Mutating a nanobody against a putative pterin-4-alpha-carbinolamine dehydratase

The starting design is a nanobody that sits across a helix and a neighbouring strand of its target, a putative pterin-4-alpha-carbinolamine dehydratase from Spirochaetaceae. All structures and outcomes here come from computation, and none has been measured.

Target sequence (possibly one domain of the protein): MDKLHMQQCKPCRGDEPALTQDEIELFLEQVPAWKLYQAQEGPRITRGFSFDDFSQALSFTDRVGQLAEQQGHHPRITTEWGKVEVSWWTHKISGLHTNDFIMASRTDKLYDEFSGAAS

Starting nanobody: QVQLQESGGGLEQPGGSLRLSCATSGVTLSNANVGWYRQAPGKQRELVATFRRRRGTNYADFVEGRFTISRDNAKNTVYLQMNGLRPEDTAVYYCHALVWESSELIYDHYWGQGTQVTVSS

Folding the sequences together gives this model.
Amino acid sequence: MDKLHMQQCKPCRGDEPALTQDEIELFLEQVPAWKLYQAQEGPRITRGFSFDDFSQALSFTDRVGQLAEQQGHHPRITTEWGKVEVSWWTHKISGLHTNDFIMASRTDKLYDEFSGAAS
Amino acid sequence: QVQLQESGGGLEQPGGSLRLSCATSGVTLSNANVGWYRQAPGKQRELVATFRRRRGTNYADFVEGRFTISRDNAKNTVYLQMNGLRPEDTAVYYCHALVWESSELIYDHYWGQGTQVTVSS
Repeated sequence: MDKLHMQQCKPCRGDEPALTQDEIELFLEQVPAWKLYQAQEGPRITRGFSFDDFSQALSFTDRVGQLAEQQGHHPRITTEWGKVEVSWWTHKISGLHTNDFIMASRTDKLYDEFSGAAS
Repeated sequence: QVQLQESGGGLEQPGGSLRLSCATSGVTLSNANVGWYRQAPGKQRELVATFRRRRGTNYADFVEGRFTISRDNAKNTVYLQMNGLRPEDTAVYYCHALVWESSELIYDHYWGQGTQVTVSS
């Protein structure tokens, strides 16, 4: 199986089943910095990212937004001084889809490139 | 509260062996996937081996049959037997648990502090 960050998001049909617990666990192995939590409409995965100041946090936010537009799958992003929190889920199925883990892995890759370039 | 403590790292020669131990507390091994990740300088943390609660053991491709994960449920301890060590195995090895919390319907990751494995070139 190709690494998650190398995969492309696919359109999600509204009648697709959400991932099973077994599938979620296999994906979480590949994105070990992301945790699963329950929101009102279903489960989401989330990760916090640290930065030195608000300017760097805002720049990362913009790059995540560009990634979301490229892949046609969009997150919640919360930006604070020195911190960005990103959450992925699939609204159409009120839960988690393979796309959410693809995007989590791509977000991780983006952060590594961002941190390596900045330091 | 979940706690993981690694031990057994050290310096070895190529072709040598080490056995890593991970003492676990605050987790029931039947409710968790427990395993090992490693991180070499300048690289991302990567999966080495995991003992899955439902799917048995899994190994990264680079292990190539050289490592064996096992557990002792009575001691709440997970082991990684590392044989045929190579210089590229040099890294900090982290014990990891992915825990399903059924009461809150969440998954959390837990990590130990890491143990250094160094294989001389």

Numbering runs sequentially along each chain and follows no antibody scheme. The target's helix presents acidic Asp22, Glu25 and Glu29, along with Gln21, Leu26 and Leu28. A loop containing Pro32 and Trp34 then leads into a strand, Lys35 to Gln38.

The nanobody meets the helix with a run of CDR2 arginines and with Asn33 of CDR1, which hydrogen-bonds to target Glu25. CDR3 spans helix, loop and strand, with its His109 hydrogen-bonding to the backbone of target Pro32 and Trp34. From the framework, Tyr37 and Trp111 rest against target Pro32, and Gln44 reaches target Asp112.

Each variant is built on and compared with the template, the best design so far. Mutations are always in the nanobody.

E104T replaces a CDR3 glutamate that only grazes target Gln38. Predicted binding is unchanged. Thr104 makes no lasting contact, and the loop trades some interactions for others: Ile106 and Asp108 settle against the target strand, while Trp100, Leu105 and His109 each give up a contact. Position 104 seems peripheral, and the template stays.

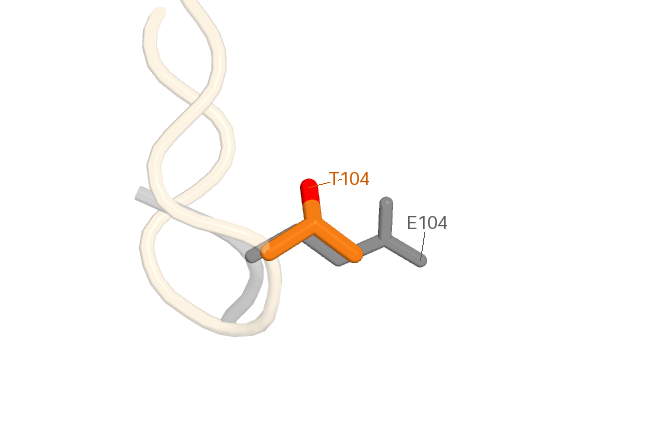
E104T, with no target residue near enough to draw; in the close-ups the old side chain is gray, the new one orange and target residues blue. Dashes in these pictures mark polar contacts in a single prediction; the discussion ignores those that don't recur across predictions.

R52F puts an aromatic ring in place of a CDR2 arginine that lies against target Leu26 and forms a salt bridge with Glu29. Computed binding goes down sharply, and the nanobody can no longer be placed reliably. Arginine offers a greasy stem for the leucine and a charged tip for the glutamate. Phenylalanine could supply only the greasy part, which probably explains the loss.

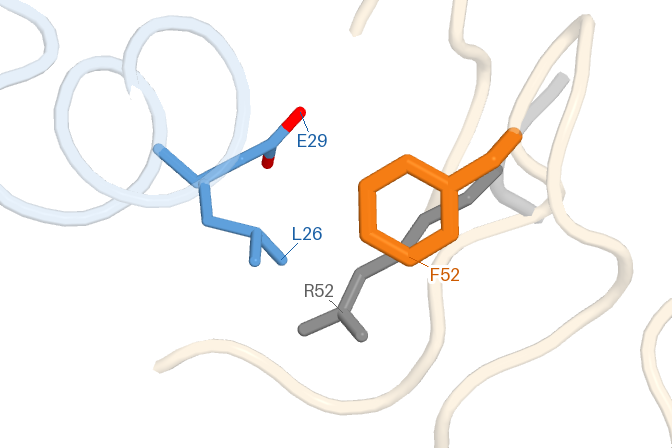
R52F beside target Leu26 and Glu29.

R54K shortens the CDR2 residue that forms a salt bridge with target Asp22. The mutation is predicted to be harmless but brings no gain, so it is not kept. Lys54 makes the same bridge, suggesting that either positive side chain serves here.

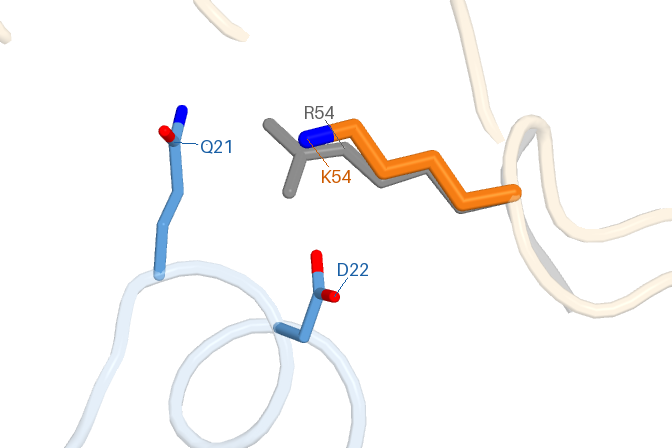
R54K with target Gln21 and Asp22.

R53Y/L98I/L105Y alters three contact residues. Arg53 pairs with target Glu25, Leu98 nestles against target Glu25 and Leu28, and Leu105 leans on target Gln38 while hydrogen-bonding to it through the backbone. This variant ranks far worse, with no trustworthy model of the complex. A lost charge pair or disturbed packing could be responsible, but this result cannot separate the three mutations.

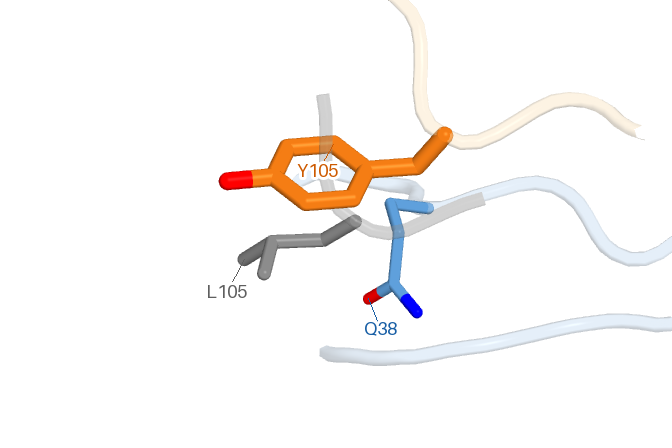
The L105Y mutation of this variant, next to target Gln38.

R55A/N58D/D108E changes Arg55, which lies against target Leu26, and two residues with only glancing contacts: Asn58 near target Glu29 and Asp108 near target Lys35. Predicted binding is greatly reduced. Ala55 and Asp58 make no persistent contact, Glu108 still only brushes the lysine, and Leu105 and His109 each lose a hydrogen bond. Removing a positive charge and adding a negative one beside an acidic helix is plausibly unfavorable, though no single mutation can be blamed.

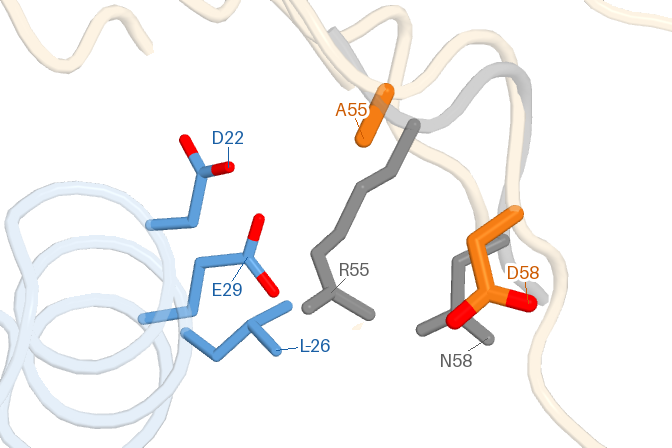
R55A and N58D with target Asp22, Leu26 and Glu29.

Y107W enlarges a central CDR3 residue. Tyr107 hydrogen-bonds to target Gln21 and Glu25, fits against Ile24, Glu25, Leu28 and Leu36, and pairs backbone to backbone with Leu36. The variant ranks about level with the template, which stays. Trp107 keeps the bond to Gln21 and contact with Glu25 and Leu28 but loses the rest, while neighbouring Ile106 moves against target Leu36 and Tyr37. The gains may offset the losses.

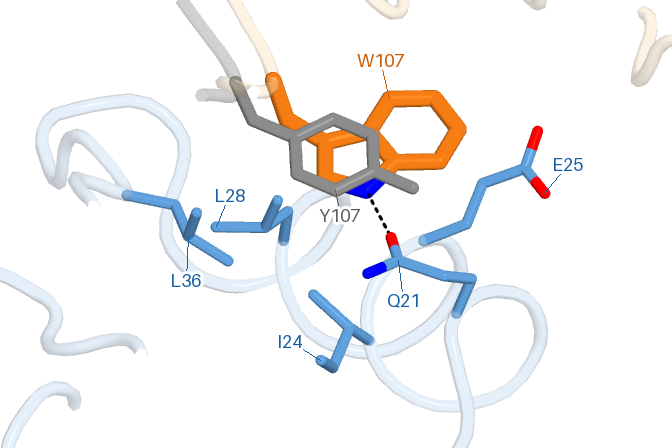
Y107W among target Gln21, Ile24, Glu25, Leu28 and Leu36.

R53H/R55H/Y107R swaps out the arginines that touch target Glu25 and Leu26, and puts an arginine in the tyrosine's place between helix and strand. It is expected to be a much weaker binder, and its placement on the target is uncertain. Histidine is shorter than arginine and mostly uncharged, while Arg107 would bring a charge near the target's leucines. Either effect could contribute.

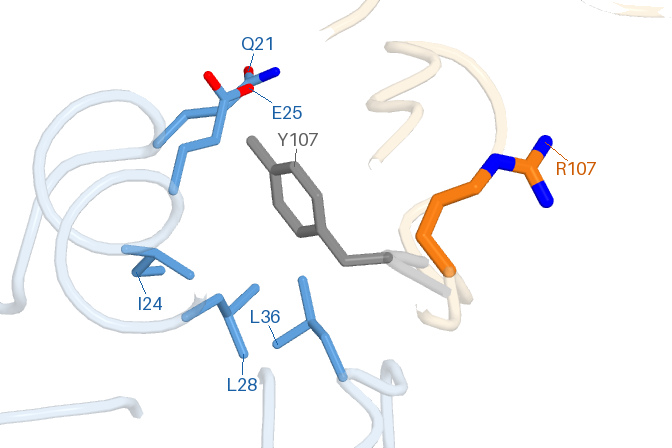
The Y107R mutation of this variant, with target Gln21, Ile24, Glu25, Leu28 and Leu36.

R53K/R54K/Y107H puts lysines at the positions that bridge to target Glu25 and Asp22, and a smaller, polar ring in place of Tyr107. Computed binding falls steeply, leaving no dependable structure to inspect. Since R54K alone is tolerated, suspicion falls on Lys53, His107 or the combination. Preserving the positive charge of CDR2 is not enough in this variant.

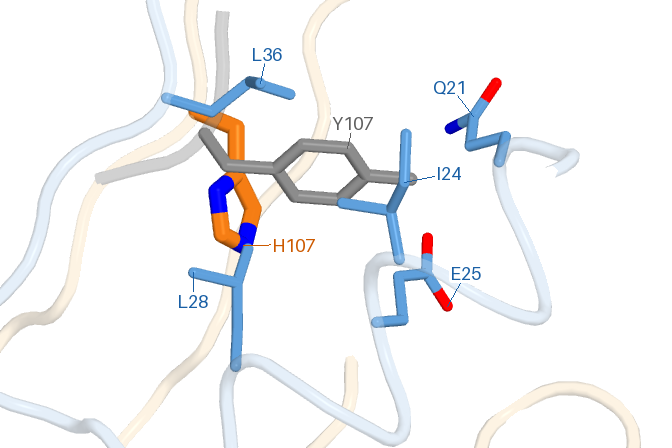
The Y107H mutation of this variant, with target Gln21, Ile24, Glu25, Leu28 and Leu36.

L105W/I106V/D108L reworks the stretch of CDR3 along the target strand. There Leu105 contacts target Gln38, Ile106 skims Leu36 through Gln38, and Asp108 lightly touches Lys35. The set is predicted to be harmful. Yet Trp105 rests on Gln38, Val106 on Leu36 and Tyr37, and Leu108 on Lys35, and the nanobody's Arg55 gains a salt bridge to target Asp22. Losing the backbone hydrogen bond at 105 or the negative charge at 108 may matter, but the contacts give no clear answer.

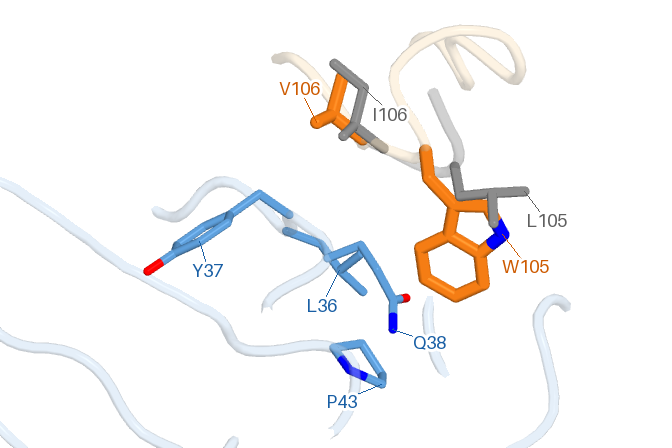
L105W and I106V with target Leu36, Tyr37, Gln38 and Pro43.

R55N replaces the arginine lying against target Leu26 with a short, neutral amide. Predicted binding is essentially unchanged, and the template stays. Asn55 only grazes target Asp22, while the nanobody's Thr50 comes into contact with target Glu29. Arg55 appears dispensable, so the loss of its charge alone is unlikely to explain the earlier triple variants.

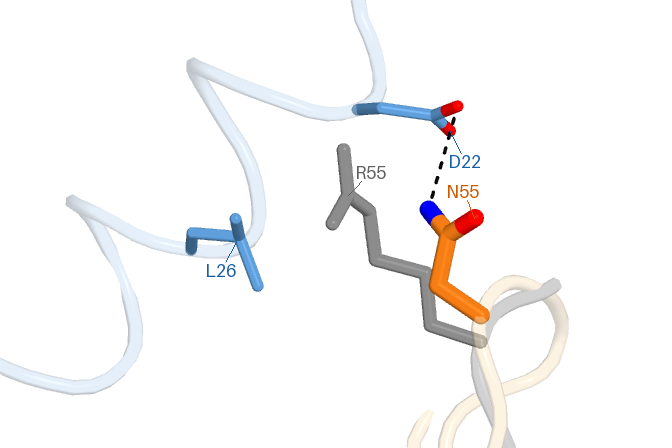
R55N near target Asp22 and Leu26.

L98I, now alone, moves a methyl group in the CDR3 residue that sits against target Glu25 and Leu28. Computed binding drops a long way, and no reliable complex emerges. Isoleucine is about as hydrophobic as leucine but branches closer to the backbone, so this site probably demands a particular shape. This mutation could by itself account for the result of R53Y/L98I/L105Y.

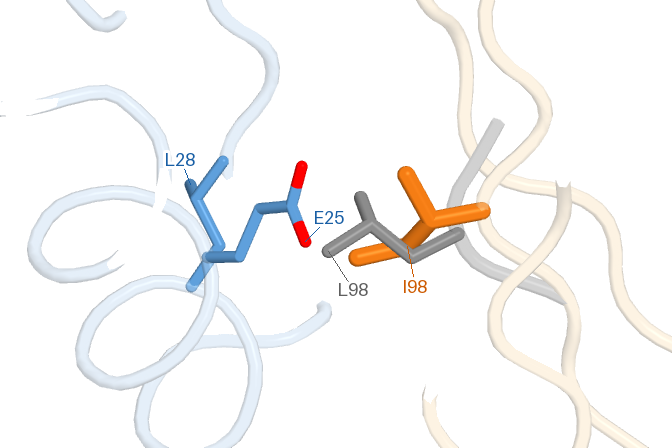
L98I with target Glu25 and Leu28, the variant overlaid on the template's pose.

R53Y, also alone, exchanges the arginine paired with target Glu25 for an uncharged ring. The variant ranks far worse. Tyr53 finds no stable partner, Arg54 loses its bridge to target Asp22 as Arg55 takes it over, and Trp100 and Leu105 slip from their packing against target Gln21 and Gln38. The Arg53 salt bridge seems to help position the whole interface, which fits the poor showing of every variant that changes it.

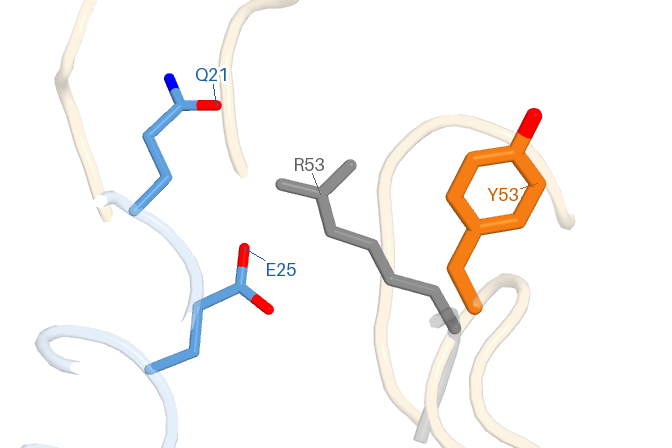
R53Y with target Gln21 and Glu25.

W100L trims a CDR3 tryptophan that rests against target Gln21. Predicted binding is reduced. Leu100 hardly reaches the glutamine, suggesting that the broad ring covers surface a smaller side chain cannot.

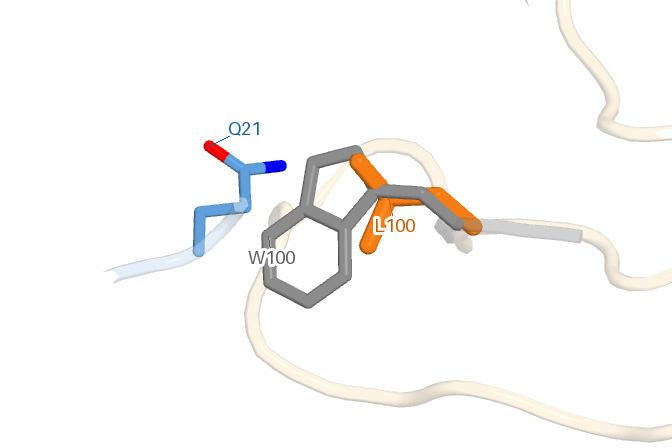
W100L beside target Gln21.

L105Y isolates the remaining mutation of that first triple, at the leucine that contacts target Gln38 through both side chain and backbone. It is predicted to be harmless, with no advantage, and is not adopted. Tyr105 still lies against Gln38 but lacks the backbone hydrogen bond, while Asp108 gains a salt bridge with target Lys35, perhaps in compensation.

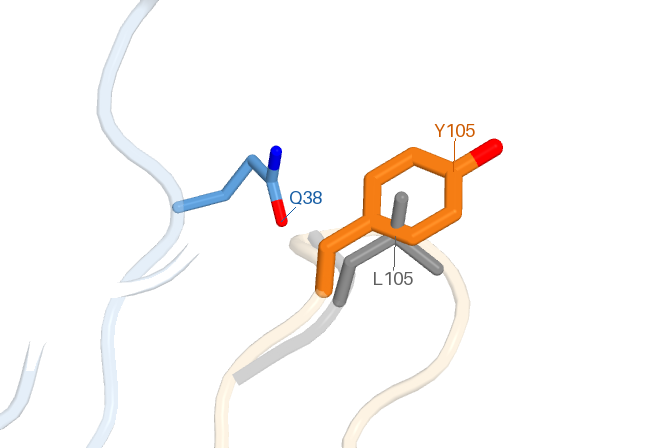
L105Y beside target Gln38.

L105G removes the side chain from the same position next to target Gln38. Computed binding goes up, and this variant becomes the template. Gly105 makes only light contact with the target strand, Asp108 closes in on target Lys35, and His109 loses its hydrogen bond to target Pro32. The contacts do not obviously explain the gain. Glycine permits backbone angles that other residues disfavor, so it may let the loop lie more comfortably along the strand.

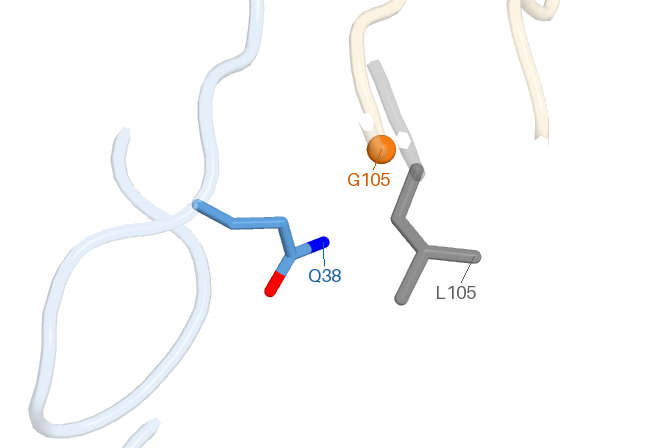
L105G beside target Gln38.

W100V, on the new template, puts a small branched residue in place of the tryptophan against target Gln21. The variant is expected to be a weaker binder. Val100 merely brushes target Gln21 and Glu25, and a new contact between Thr50 and target Glu29 does not make up the difference. As with leucine, lost coverage is the likely cause.

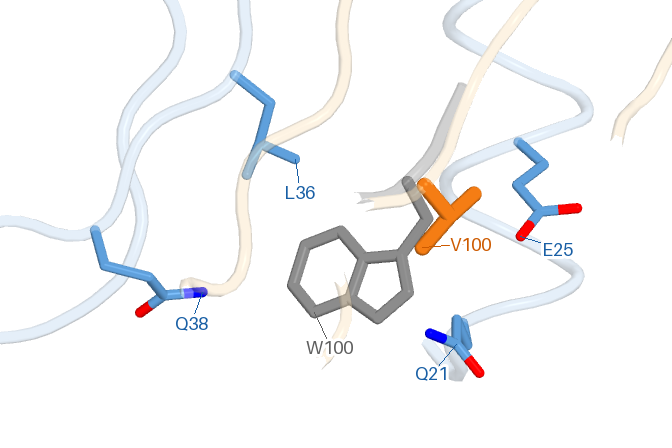
W100V with target Gln21, Glu25, Leu36 and Gln38.

Y107I replaces the tyrosine that hydrogen-bonds to target Gln21 and Glu25 and fills the space by Ile24, Leu28 and Leu36. Predicted binding is improved, and the template now carries L105G/Y107I. Ile107 gives up the side-chain hydrogen bonds but fits against Gln21, Leu28 and Leu36 and keeps the backbone pairing with Leu36. Isoleucine favors an extended backbone and suits hydrophobic neighbours, so it may support that pairing, which tryptophan loses.

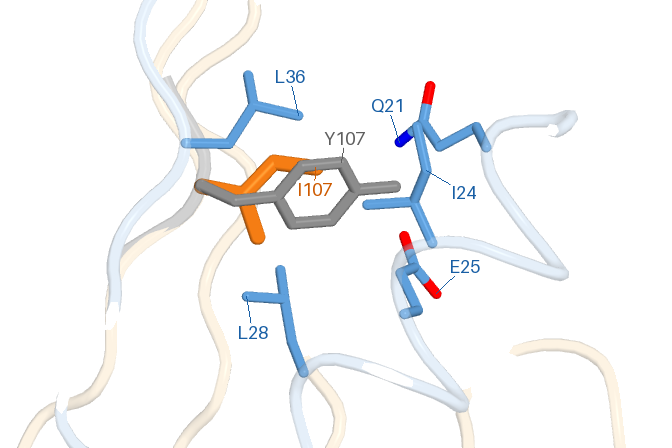
Y107I among target Gln21, Ile24, Glu25, Leu28 and Leu36.

D108S removes the negative charge from the residue now lying against target Lys35. The mutation is predicted to be harmful. Ser108 makes no lasting contact, and Ile107 loses touch with target Gln21. Aspartate probably helps hold this part of CDR3 near the lysine through its size and charge.

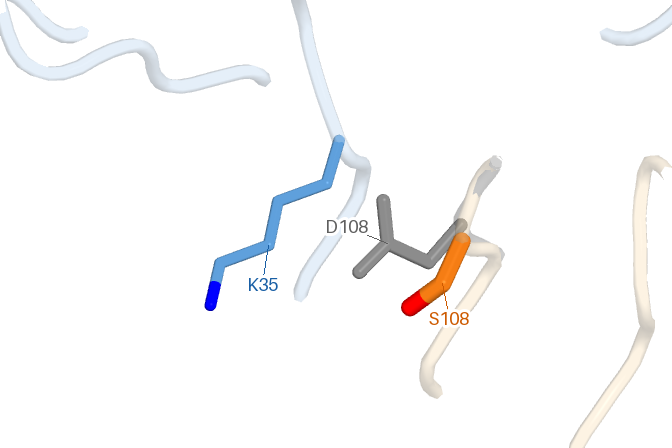
D108S beside target Lys35.

T57I/W100V/S102E changes the tryptophan against target Gln21, together with Thr57 in CDR2 and Ser102 in CDR3, neither of which holds a contact with the target. The variant ranks better and becomes the template. Ile57 and Glu102 also stay off the target, and Val100 only grazes Gln21 and Glu25, but Arg55 now lies against target Asp22 and forms a salt bridge with it. W100V alone lowered predicted binding on the previous template, so the gain may come from its companions or from the presence of Ile107. An indirect effect on loop shape is possible, but no mutation can be singled out.

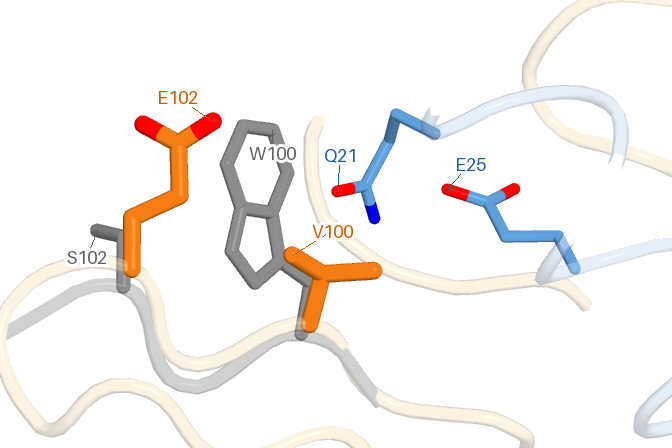
W100V and S102E with target Gln21 and Glu25.

The best design overall carries T57I/W100V/S102E/L105G/Y107I. It ranks far better than the starting nanobody, and its interface is modelled with confidence.

Final nanobody: QVQLQESGGGLEQPGGSLRLSCATSGVTLSNANVGWYRQAPGKQRELVATFRRRRGINYADFVEGRFTISRDNAKNTVYLQMNGLRPEDTAVYYCHALVVEESEGIIDHYWGQGTQVTVSS

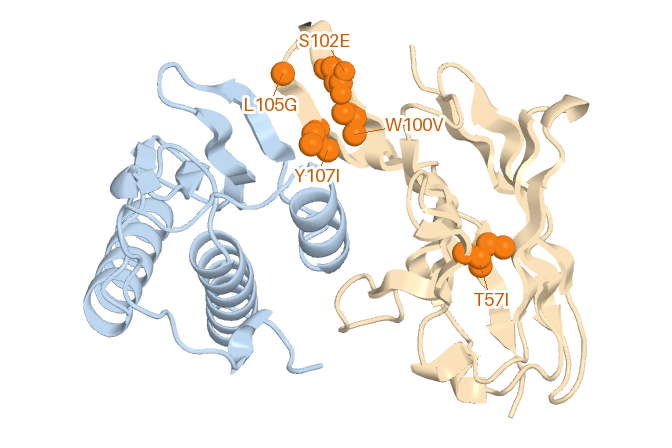
The whole final complex, with the target pale blue, the nanobody pale orange and the side chains that differ from the start as orange spheres.

Against this target, the predictions favor a binder that meets the acidic helix with well-placed positive charge. Arg52 and Arg53 carry that side of the interface, pairing with target Glu29 and Glu25. Positions 54 and 55 are more forgiving, and either can supply the bridge to target Asp22. Position 98 favors leucine against target Glu25 and Leu28.

Along the target strand, the predictions favor backbone pairing and modest side chains: glycine at 105, which in the final design hydrogen-bonds to the backbone of target Gln38, isoleucine at 107 against target Leu28 and Leu36, and aspartate at 108 beside target Lys35. The nanobody's Tyr37, His109 and Trp111 surround target Pro32, and its Gln44 bonds to target Asp112, though none of these is tested by mutation.

The changes to avoid, by these predictions, are aromatic replacements for Arg52 or Arg53, isoleucine at 98, serine at 108, and shrinking Trp100 with no accompanying change. Larger rings at 105 or 107 bring no computed benefit.